The target is the Ambispora protein 8054_t:CDS:1, possibly a single domain of it, with the sequence: MTVHTILLIQKTNSRSTRTWFDYSTVALATEAIIAMHEARLTEQYPNLSHINYSVDQLLSFIDEHQEFHALVYDQNLKAYMPRDRNWVKEKVVGHLRRNLQQQNSMELDQPTKEKL

The starting design is a minibinder of 72 residues: MKILFEIETPNVKVKFGKDFVLFEYKNGEEIVVDEFMVRILKSLFKKFKKNPNLPELLFSIFRGYEEWLKKR

Backbone model:
């Protein structure tokens, strides 16, 4: 495992709302966070055929939680490092930006590998 | 407070009970882990039980969590 990531979440100020998840990579953790947001939207708006949201709405989803942080394995230190809510947001935004680049094929200087 | 089993490296020992986890470090100090972290550590033990460095990894997870609690 290269960047094992443990998400630590508390939804409200009640400690009974604490939960955790683990993922083998940071990318998988960010995908799961996005899926959590989308699942909540589907529950809130079950009759809509399409649900659209902004990056700001996704970041607000994270901020609505009392605690939302991670322990991330650092191979150089051989230790799990605590990462706060802002680190989590930055990783989610970076993941979305990379996905938009791939989807739009906006890598203008790469005409030879278009079939990936 | 009954120890069900232990795993160790030369630097740290992890003792598992029914409802608790203990770390014993090289200086003999024992550290009792809170309930939320106990659930995490037991689940990750099952997932990674063949890792020869598992006691140190579990201890590092606990230390990272404790560090975050102090800073929040």
């Amino acid at each position: 495992m290269t960047v094992h990531t443990i998400l630590l979440i508390q939804k409200t100020n009640s400690r009974s709302t604490r939960t955790w998840f683990d993922y083998s990579t940071v990318a998988l953790a960010t995908e799961a966070i996005i899926a959590m947001h989308e699942a909540r939207l589907t529950e809130q708006y079950p009759n809509l055929s399409h649900i659209n949201y902004s990056v700001d709405q996704l970041l607000s989803f994270i901020d609505e939680h009392q605690e939302f942080h991670a322990l991330v394995y650092d191979q150089n230190l051989k230790a799990y490092m605590p990462r706060d809510r802002n680190w989590v947001k930055e990783k989610v935004v970076g993941h979305l930006r990379r996905n938009l680049q791939q989807q739009n094929s906006m890598e203008l200087d790469q005409p030879t590998k278009e079939k990936l | 407070m009954k120890i069900l089993f232990e795993i160790e490296t030369p630097n740290v020992k992890v003792k598992f009970g029914k409802d608790f986890v203990l770390f014993e470090y090289k200086n003999g100090e024992e550290i009792v882990v809170d309930e939320f972290m106990v659930r995490i550590l037991k689940s990750l033990f099952k997932k990674f039980k063949k890792n020869p460095n598992l006691p140190e990894l579990l201890f590092s997870i606990f230390r990272g969590y404790e560090e975050w609690l102090k800073k929040r």

The site lies mostly on the target's strands. It offers nonpolar and aromatic side chains, including Ile6, Leu8, Trp20, Leu71 and Tyr80, alongside polar ones such as Arg18, Asp22, Glu67 and His69. The binder meets it with two helices, the first carrying Phe36, Ile40 and Leu44, the second Ser60, Ile61, Tyr65 and Trp68. All structures and binding effects described here are computed, and none has been measured. Each variant is made from, and compared with, the best design so far, called the template.

Mutating tyrosine 65 to phenylalanine is predicted to impair binding severely. In the template, this residue of the second helix packs against the target's Leu8. Phenylalanine keeps the ring and lacks only the hydroxyl, yet the variant has no reliable placement on the target. The original contact does not explain so large an effect.

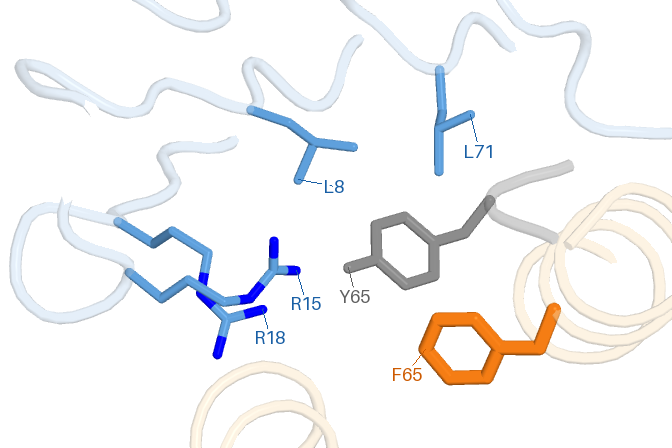
Tyrosine 65 to phenylalanine, overlaid on the template's pose near target Leu8, Arg15, Arg18 and Leu71, with the old side chain gray, the new one orange and target residues blue. Only one of the repeated predictions is pictured each time, with dashes for its possible hydrogen bonds; the description keeps to bonds found in a majority of the models.

A variant combining leucine 44 to tyrosine with isoleucine 61 to phenylalanine scores far below the template. Leu44 normally lies against the target's His4, Trp20 and Asp22, and Ile61 against its Ile6 and Tyr80. With both replaced, no dependable complex emerges. Two rigid rings may be too much for spaces that held aliphatic chains, although either mutation could be responsible.

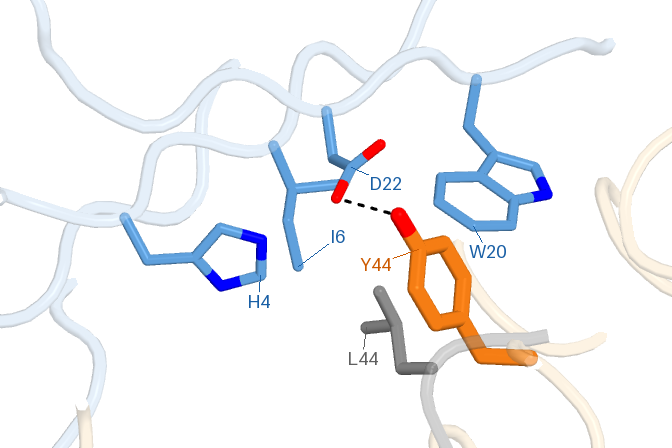
Leucine 44 to tyrosine, with target His4, Ile6, Trp20 and Asp22.

Isoleucine 61 to valine is predicted to be neutral, and the template stays as it is. Valine is one carbon shorter but keeps the branch at the beta carbon, and it still reaches the target's Ile6 and Tyr80. The binder's Leu44 loses its packing without apparent net cost. Position 61 seems to tolerate a slightly smaller side chain of similar shape.

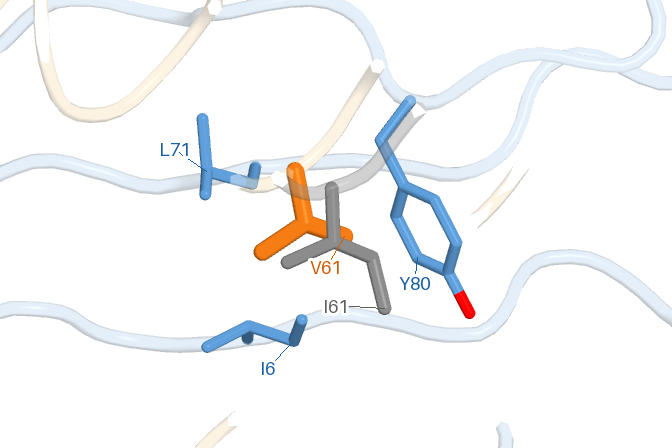
Isoleucine 61 to valine, with target Ile6, Leu71 and Tyr80.

For phenylalanine 36 to lysine, the predicted effect is strongly negative. The original ring, on the first helix, rests against the target's Leu8, Arg18, Thr19 and Trp20, whereas the variant finds no convincing binding position. Lysine probably fails both by removing a broad nonpolar surface and by bringing a positive charge near that arginine.

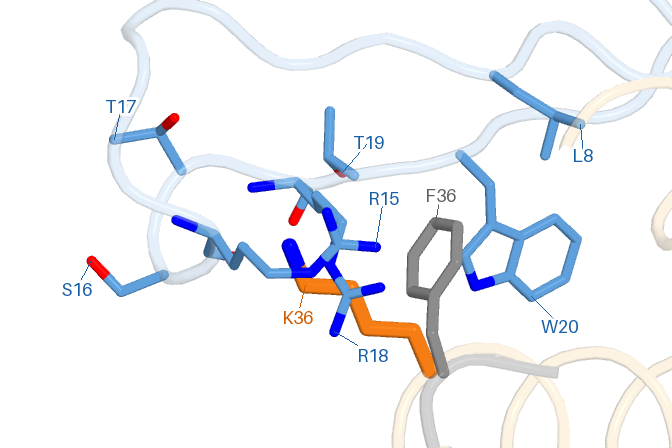
Phenylalanine 36 to lysine, overlaid on the template's pose near target Leu8, Arg18, Thr19 and Trp20.

Changing tryptophan 68 to tyrosine is predicted to improve binding. Tryptophan packs against the target's Glu67 and His69. Tyrosine keeps the His69 contact, hydrogen bonds to that glutamate and also reaches the target's Asp84. Elsewhere, binder Asp34 gains a salt bridge to target Arg18, and binder Arg72 packs against target Glu67. A smaller ring tipped with a hydroxyl appears well suited to this polar patch. The variant becomes the template, and Tyr68 is carried forward.

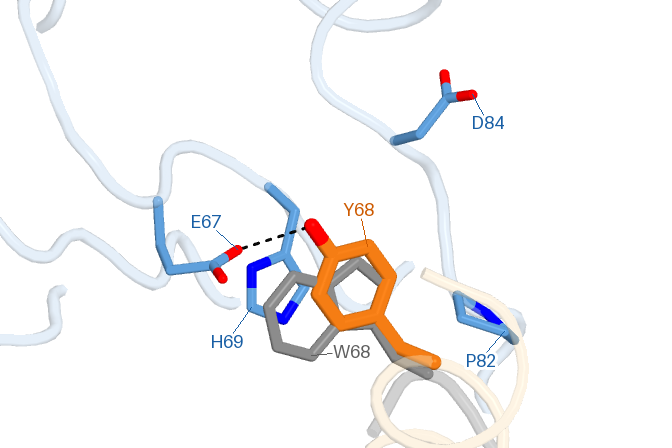
Tryptophan 68 to tyrosine, with target Glu67, His69, Pro82 and Asp84.

Serine 60 to histidine gives a much poorer predicted binder. The serine sits against the target's Ala79 and hydrogen bonds to the backbone of Tyr80. Histidine bonds to the backbone of target Lys78 instead, packing on Lys78 and Tyr80, while binder Leu57 and Tyr68 lose their contacts with target Tyr73 and Asp84, respectively. The larger side chain may keep the second helix from seating closely.

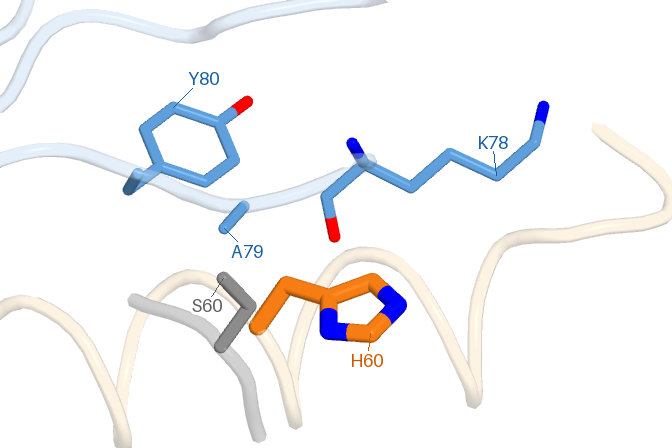
Serine 60 to histidine, with target Lys78, Ala79 and Tyr80.

Isoleucine 40 to tyrosine is predicted to be highly deleterious. Isoleucine touches the target's Trp20, and tyrosine extends to Ile6 and Leu8 as well. Nearby polar interactions rearrange: binder Asp34 trades target Arg18 for Arg15, and binder Tyr65 hydrogen bonds to Arg18, which also comes close to the like-charged binder Arg72. Touching more residues need not mean a better fit, and the ring may crowd this nonpolar area.

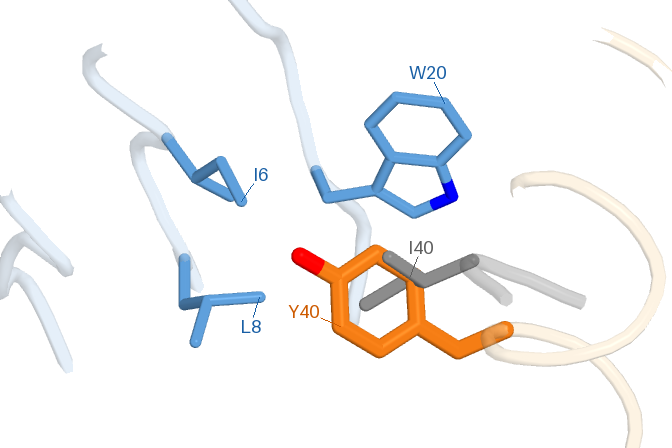
Isoleucine 40 to tyrosine, with target Ile6, Leu8 and Trp20.

With leucine 44 to methionine, predicted binding is essentially unchanged, and leucine is retained. Methionine preserves the packing on the target's Trp20 and Asp22 and exchanges His4 for Ile6. A flexible nonpolar chain of similar volume seems to serve equally well.

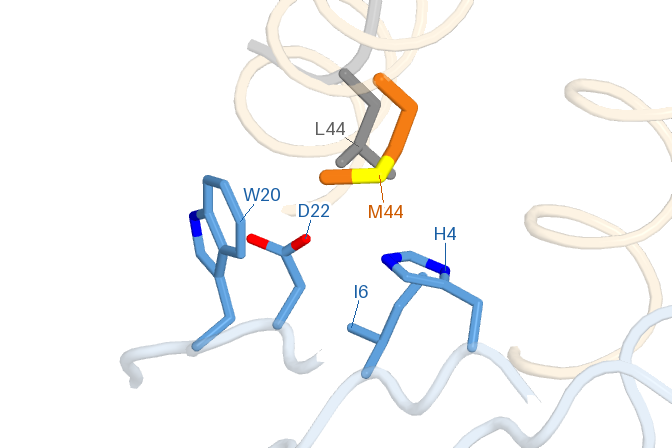
Leucine 44 to methionine, with target His4, Ile6, Trp20 and Asp22.

The variant carrying isoleucine 61 to tryptophan scores far below the template. The indole still contacts the target's Ile6 and Tyr80, but binder Leu44 separates from target Trp20 and binder Tyr68 from target Asp84. Binder Lys47 gains some packing on target Asp22. Since valine is tolerated here, excess bulk is a plausible cause of the decline.

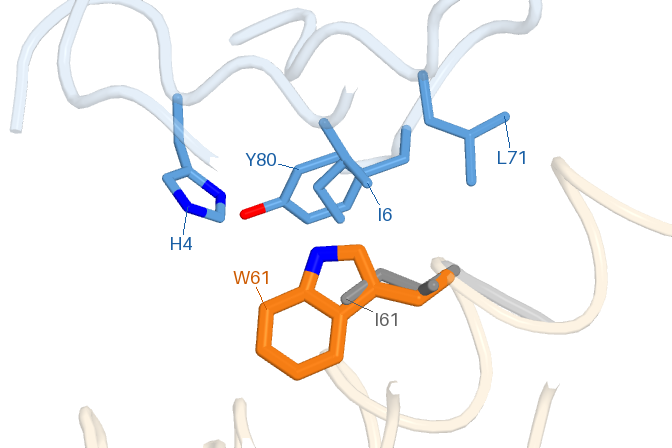
Isoleucine 61 to tryptophan, with target His4, Ile6, Leu71 and Tyr80.

Together, isoleucine 40 to valine and tyrosine 68 to tryptophan are predicted to impair binding. Valine still touches the target's Trp20. Tryptophan packs on target His69 and Asp84, but hydrogen bonds to His69 in place of Glu67. The salt bridge from binder Asp34 to target Arg18 disappears, and binder Tyr65 leaves target Leu8 to bond with that arginine. Undoing the earlier gain at position 68 could account for the result, so valine cannot be judged separately.

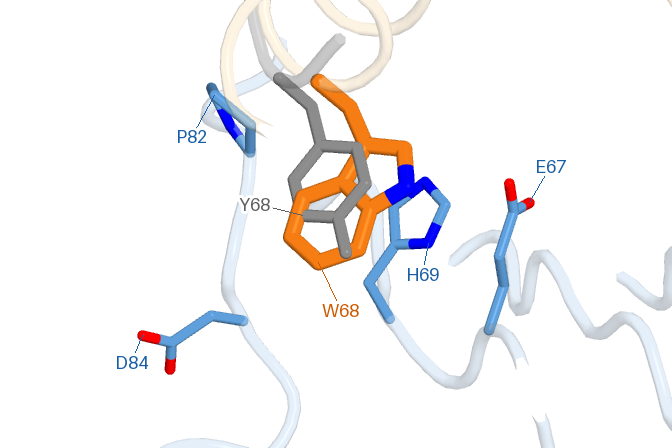
Tyrosine 68 to tryptophan, with target Glu67, His69, Pro82 and Asp84.

Isoleucine 40 to glutamate has a large negative predicted effect. The packing against the target's Trp20 gives way to a complex whose arrangement is uncertain. A carboxylate is costly to strip of water, and this nonpolar neighborhood probably offers it little compensation.

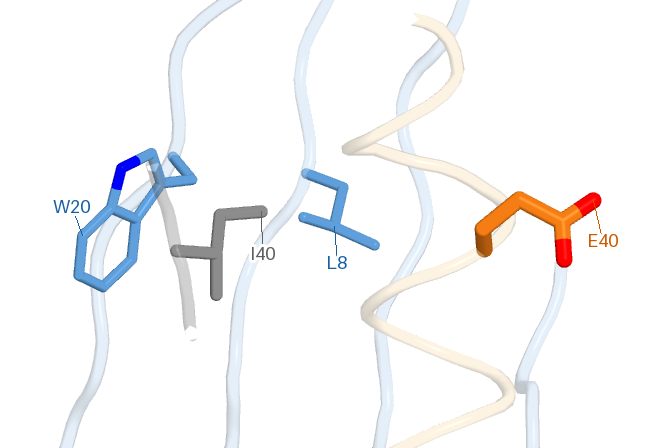
Isoleucine 40 to glutamate, overlaid on the template's pose near target Leu8 and Trp20.

Pairing glutamate 66 to tyrosine with tyrosine 68 to tryptophan yields a poorer predicted binder. Position 66 makes no lasting contact with the target in either form. Tryptophan packs on the target's Glu67 and His69 without the tyrosine's hydrogen bond, and binder Tyr65 again loses target Leu8. This agrees with a preference for tyrosine at position 68, though an indirect effect of position 66 remains possible.

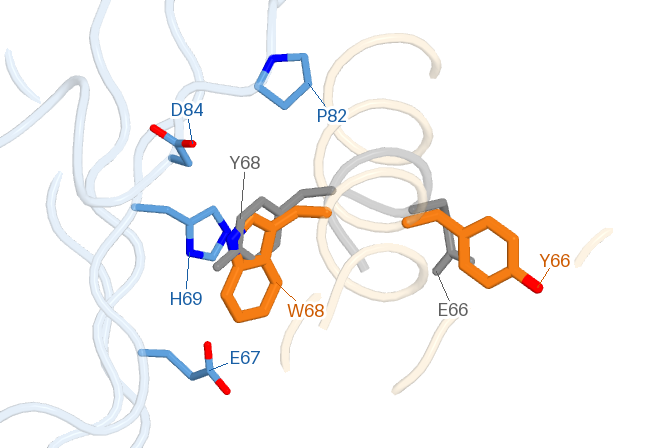
Tyrosine 68 to tryptophan and glutamate 66 to tyrosine, with target Glu67, His69, Pro82 and Asp84.

Tyrosine 68 to histidine, made with arginine 72 to leucine, is predicted to be deleterious. Histidine hydrogen bonds to the target's Glu67 and His69 but no longer packs on Asp84. At the binder's C terminus, leucine removes an unfavorable approach to target Arg15, but it also gives up the salt bridge to target Glu67 and merely packs there. The shorter ring, the missing charge pair or both may be responsible.

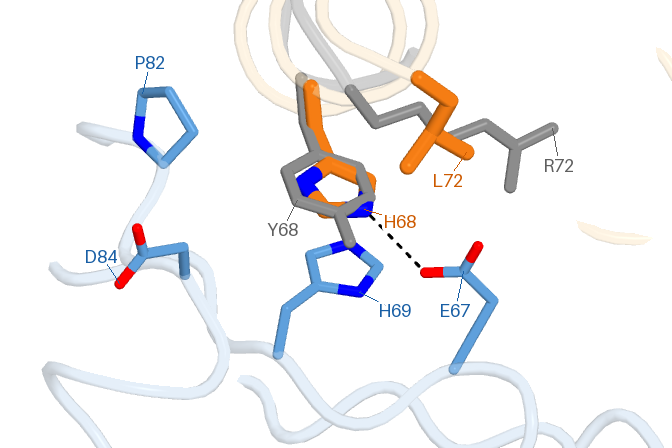
Tyrosine 68 to histidine and arginine 72 to leucine, with target Glu67, His69, Pro82 and Asp84.

The combination of isoleucine 61 to leucine and glycine 64 to phenylalanine is predicted to impair binding greatly. Glycine, on the second helix, only grazes the target's Leu71, Tyr80 and Pro82, whereas phenylalanine presses on Leu8, His69, Leu71 and Pro82. The binder shifts, and Leu61 leaves target Ile6 and Tyr80 for faint contact with Leu8 and Leu71. New bonds form to target Tyr73 and Arg18, but binder Asp34, Tyr65 and Tyr68 each lose an interaction. The ring may act as a wedge, although the two mutations are not separated.

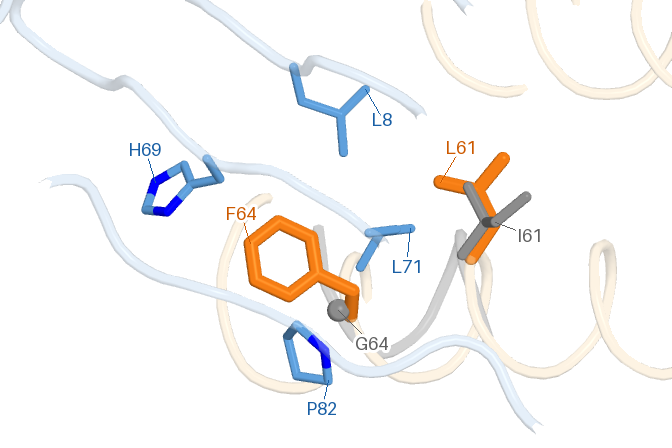
Glycine 64 to phenylalanine and isoleucine 61 to leucine, with the old binder overlaid on the new pose near target Leu8, His69, Leu71 and Pro82.

A variant with leucine 57 to aspartate and glycine 64 to methionine scores well below the template, by a wide margin. Leu57 ordinarily packs on the target's Tyr73 and Tyr80, and the variant settles into no trustworthy pose. It both puts a charge against aromatic rings and adds bulk where there was no side chain, and either could disrupt the interface.

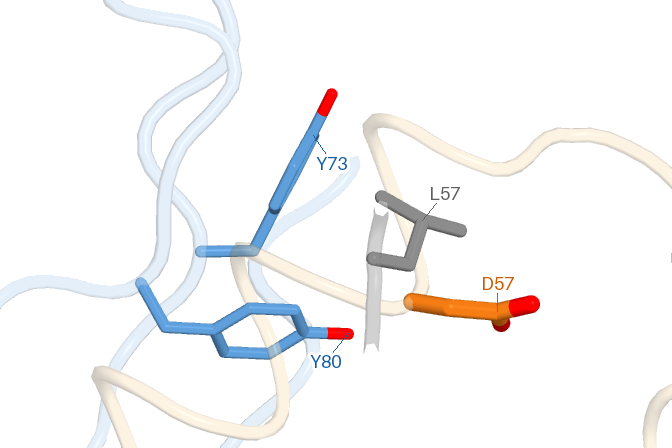
Leucine 57 to aspartate, overlaid on the template's pose near target Tyr73 and Tyr80.

On its own, glycine 64 to methionine is also predicted to be strongly deleterious. Methionine gains packing on the target's Leu8, His69 and Leu71, but binder Tyr68 loses target Glu67 and His69, and binder Asp34 loses target Arg18. This mutation is thus damaging even without the aspartate. Glycine's sparse contacts look like room to fill, yet its small size probably lets the helix lie close to the target.

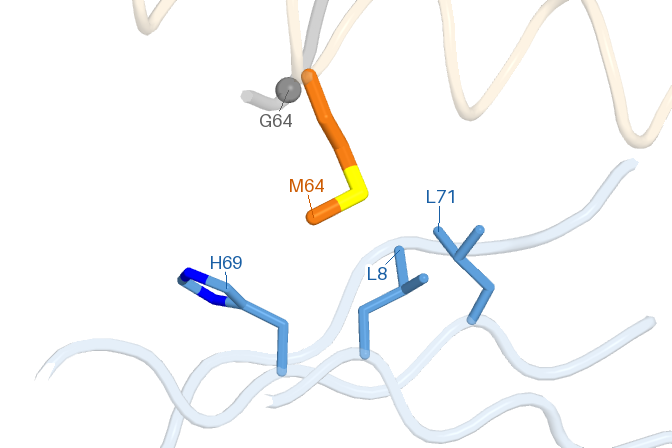
Glycine 64 to methionine, with the old binder overlaid on the new pose near target Leu8, His69 and Leu71.

For aspartate 34 to phenylalanine together with isoleucine 40 to leucine, the predicted effect is negative. Position 34, in a loop, gives up its salt bridge to the target's Arg18 and makes no persistent contact in return. Leu40 keeps the packing on target Trp20, which loses binder Leu44 and gains binder Arg39. The lost charge pair or the altered branching at position 40 could underlie the decline.

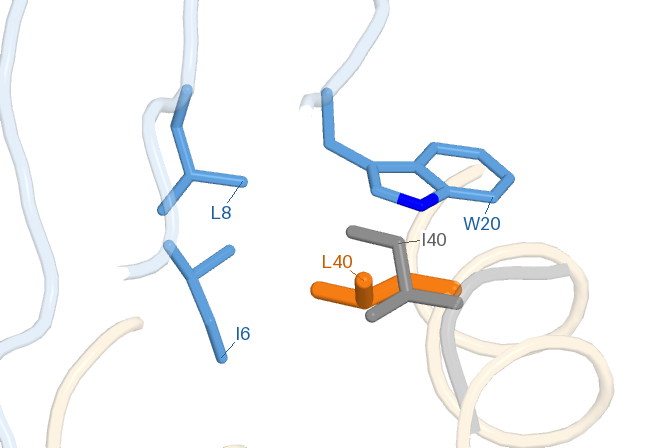
Isoleucine 40 to leucine, with target Ile6, Leu8 and Trp20.

Glutamate 35 to isoleucine, combined with phenylalanine 36 to leucine, makes a far poorer predicted binder, with no well-defined position on the target. The first mutation removes a salt bridge to the target's Arg18. The second shrinks the side chain covering its Leu8, Arg18, Thr19 and Trp20. As with lysine, the result suggests that position 36 needs an aromatic face, though the glutamate may matter too.

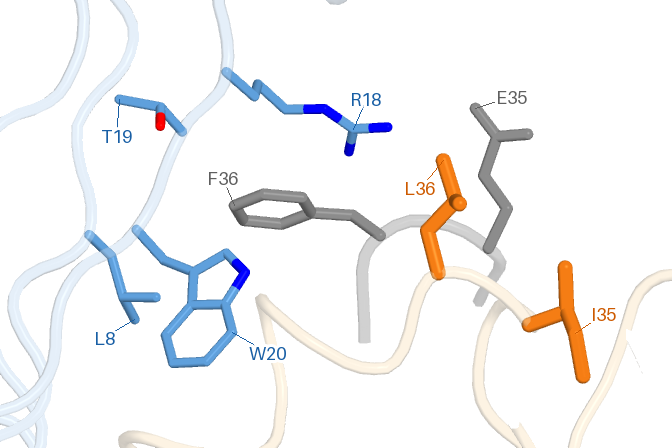
Phenylalanine 36 to leucine and glutamate 35 to isoleucine, overlaid on the template's pose near target Leu8, Arg18, Thr19 and Trp20.

The pair phenylalanine 36 to tryptophan and serine 43 to glycine is predicted to be beneficial. Tryptophan keeps the contacts with the target's Leu8 and Arg18, leaves Trp20, reaches Ile9, Glu67 and His69, and hydrogen bonds to the backbone of Thr19. Glycine only brushes target Trp20, on which the serine packed. Binder Arg39 now packs on target Arg18 and bonds to its backbone, and binder Ile40 gains target Leu8, while Asp34, Phe48 and Leu57 of the binder each lose a contact. The indole's broader face and hydrogen bond donor offer a plausible explanation, but glycine may contribute by letting the helix settle differently. Both mutations are kept.

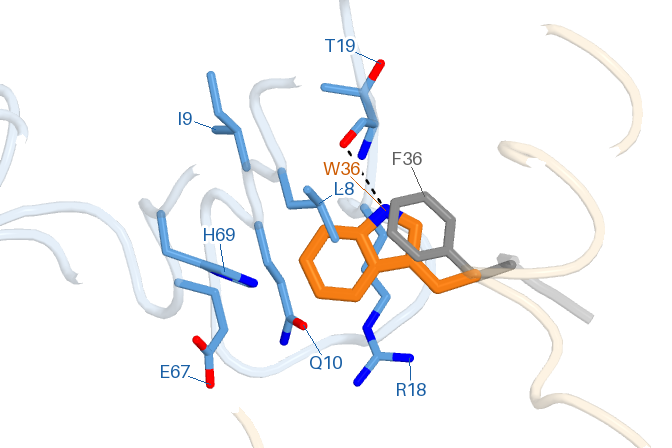
Phenylalanine 36 to tryptophan, with target Leu8, Ile9, Arg18, Thr19, Glu67 and His69.

This variant is the best design overall. It carries Trp36, Gly43 and Tyr68, has a confidently modelled interface and is predicted to bind better than the starting design. Its sequence is: MKILFEIETPNVKVKFGKDFVLFEYKNGEEIVVDEWMVRILKGLFKKFKKNPNLPELLFSIFRGYEEYLKKR

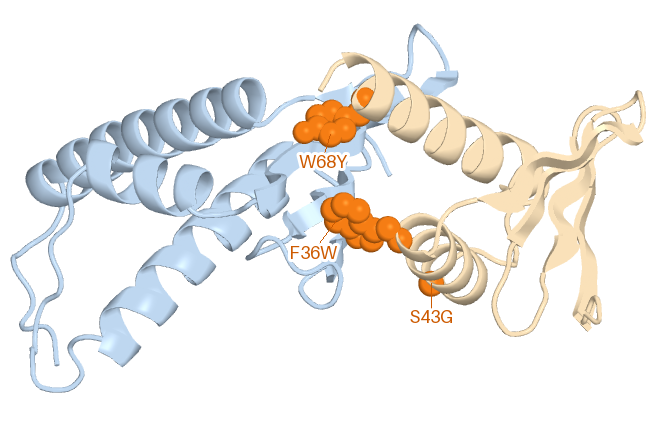
The final complex, with the target pale blue, the binder pale orange and the side chains that differ from the start shown as orange spheres.

On the binder's first helix, the predictions favor a large aromatic residue at position 36, beside the target's Leu8 and Arg18, with tryptophan accompanied by Gly43 the best combination tried. They favor isoleucine at 40, against target Leu8 and Trp20, and leucine or methionine at 44. On the second helix, they favor isoleucine or valine at 61, against target Ile6 and Tyr80, serine at 60 to bond with the Tyr80 backbone, and glycine at 64. Tyrosine is preferred both at 65, over target Leu8, and at 68, where it bonds to target Glu67. Around this core, the best model has binder Arg39 bonded to the target's Arg18 backbone, and salt bridges from binder Lys47 and Arg72 to target Asp22 and Glu67, respectively. The predictions argue against lysine at 36, glutamate at 40 and added bulk at 40, 60, 61 or 64, even where a larger side chain touches more of the target.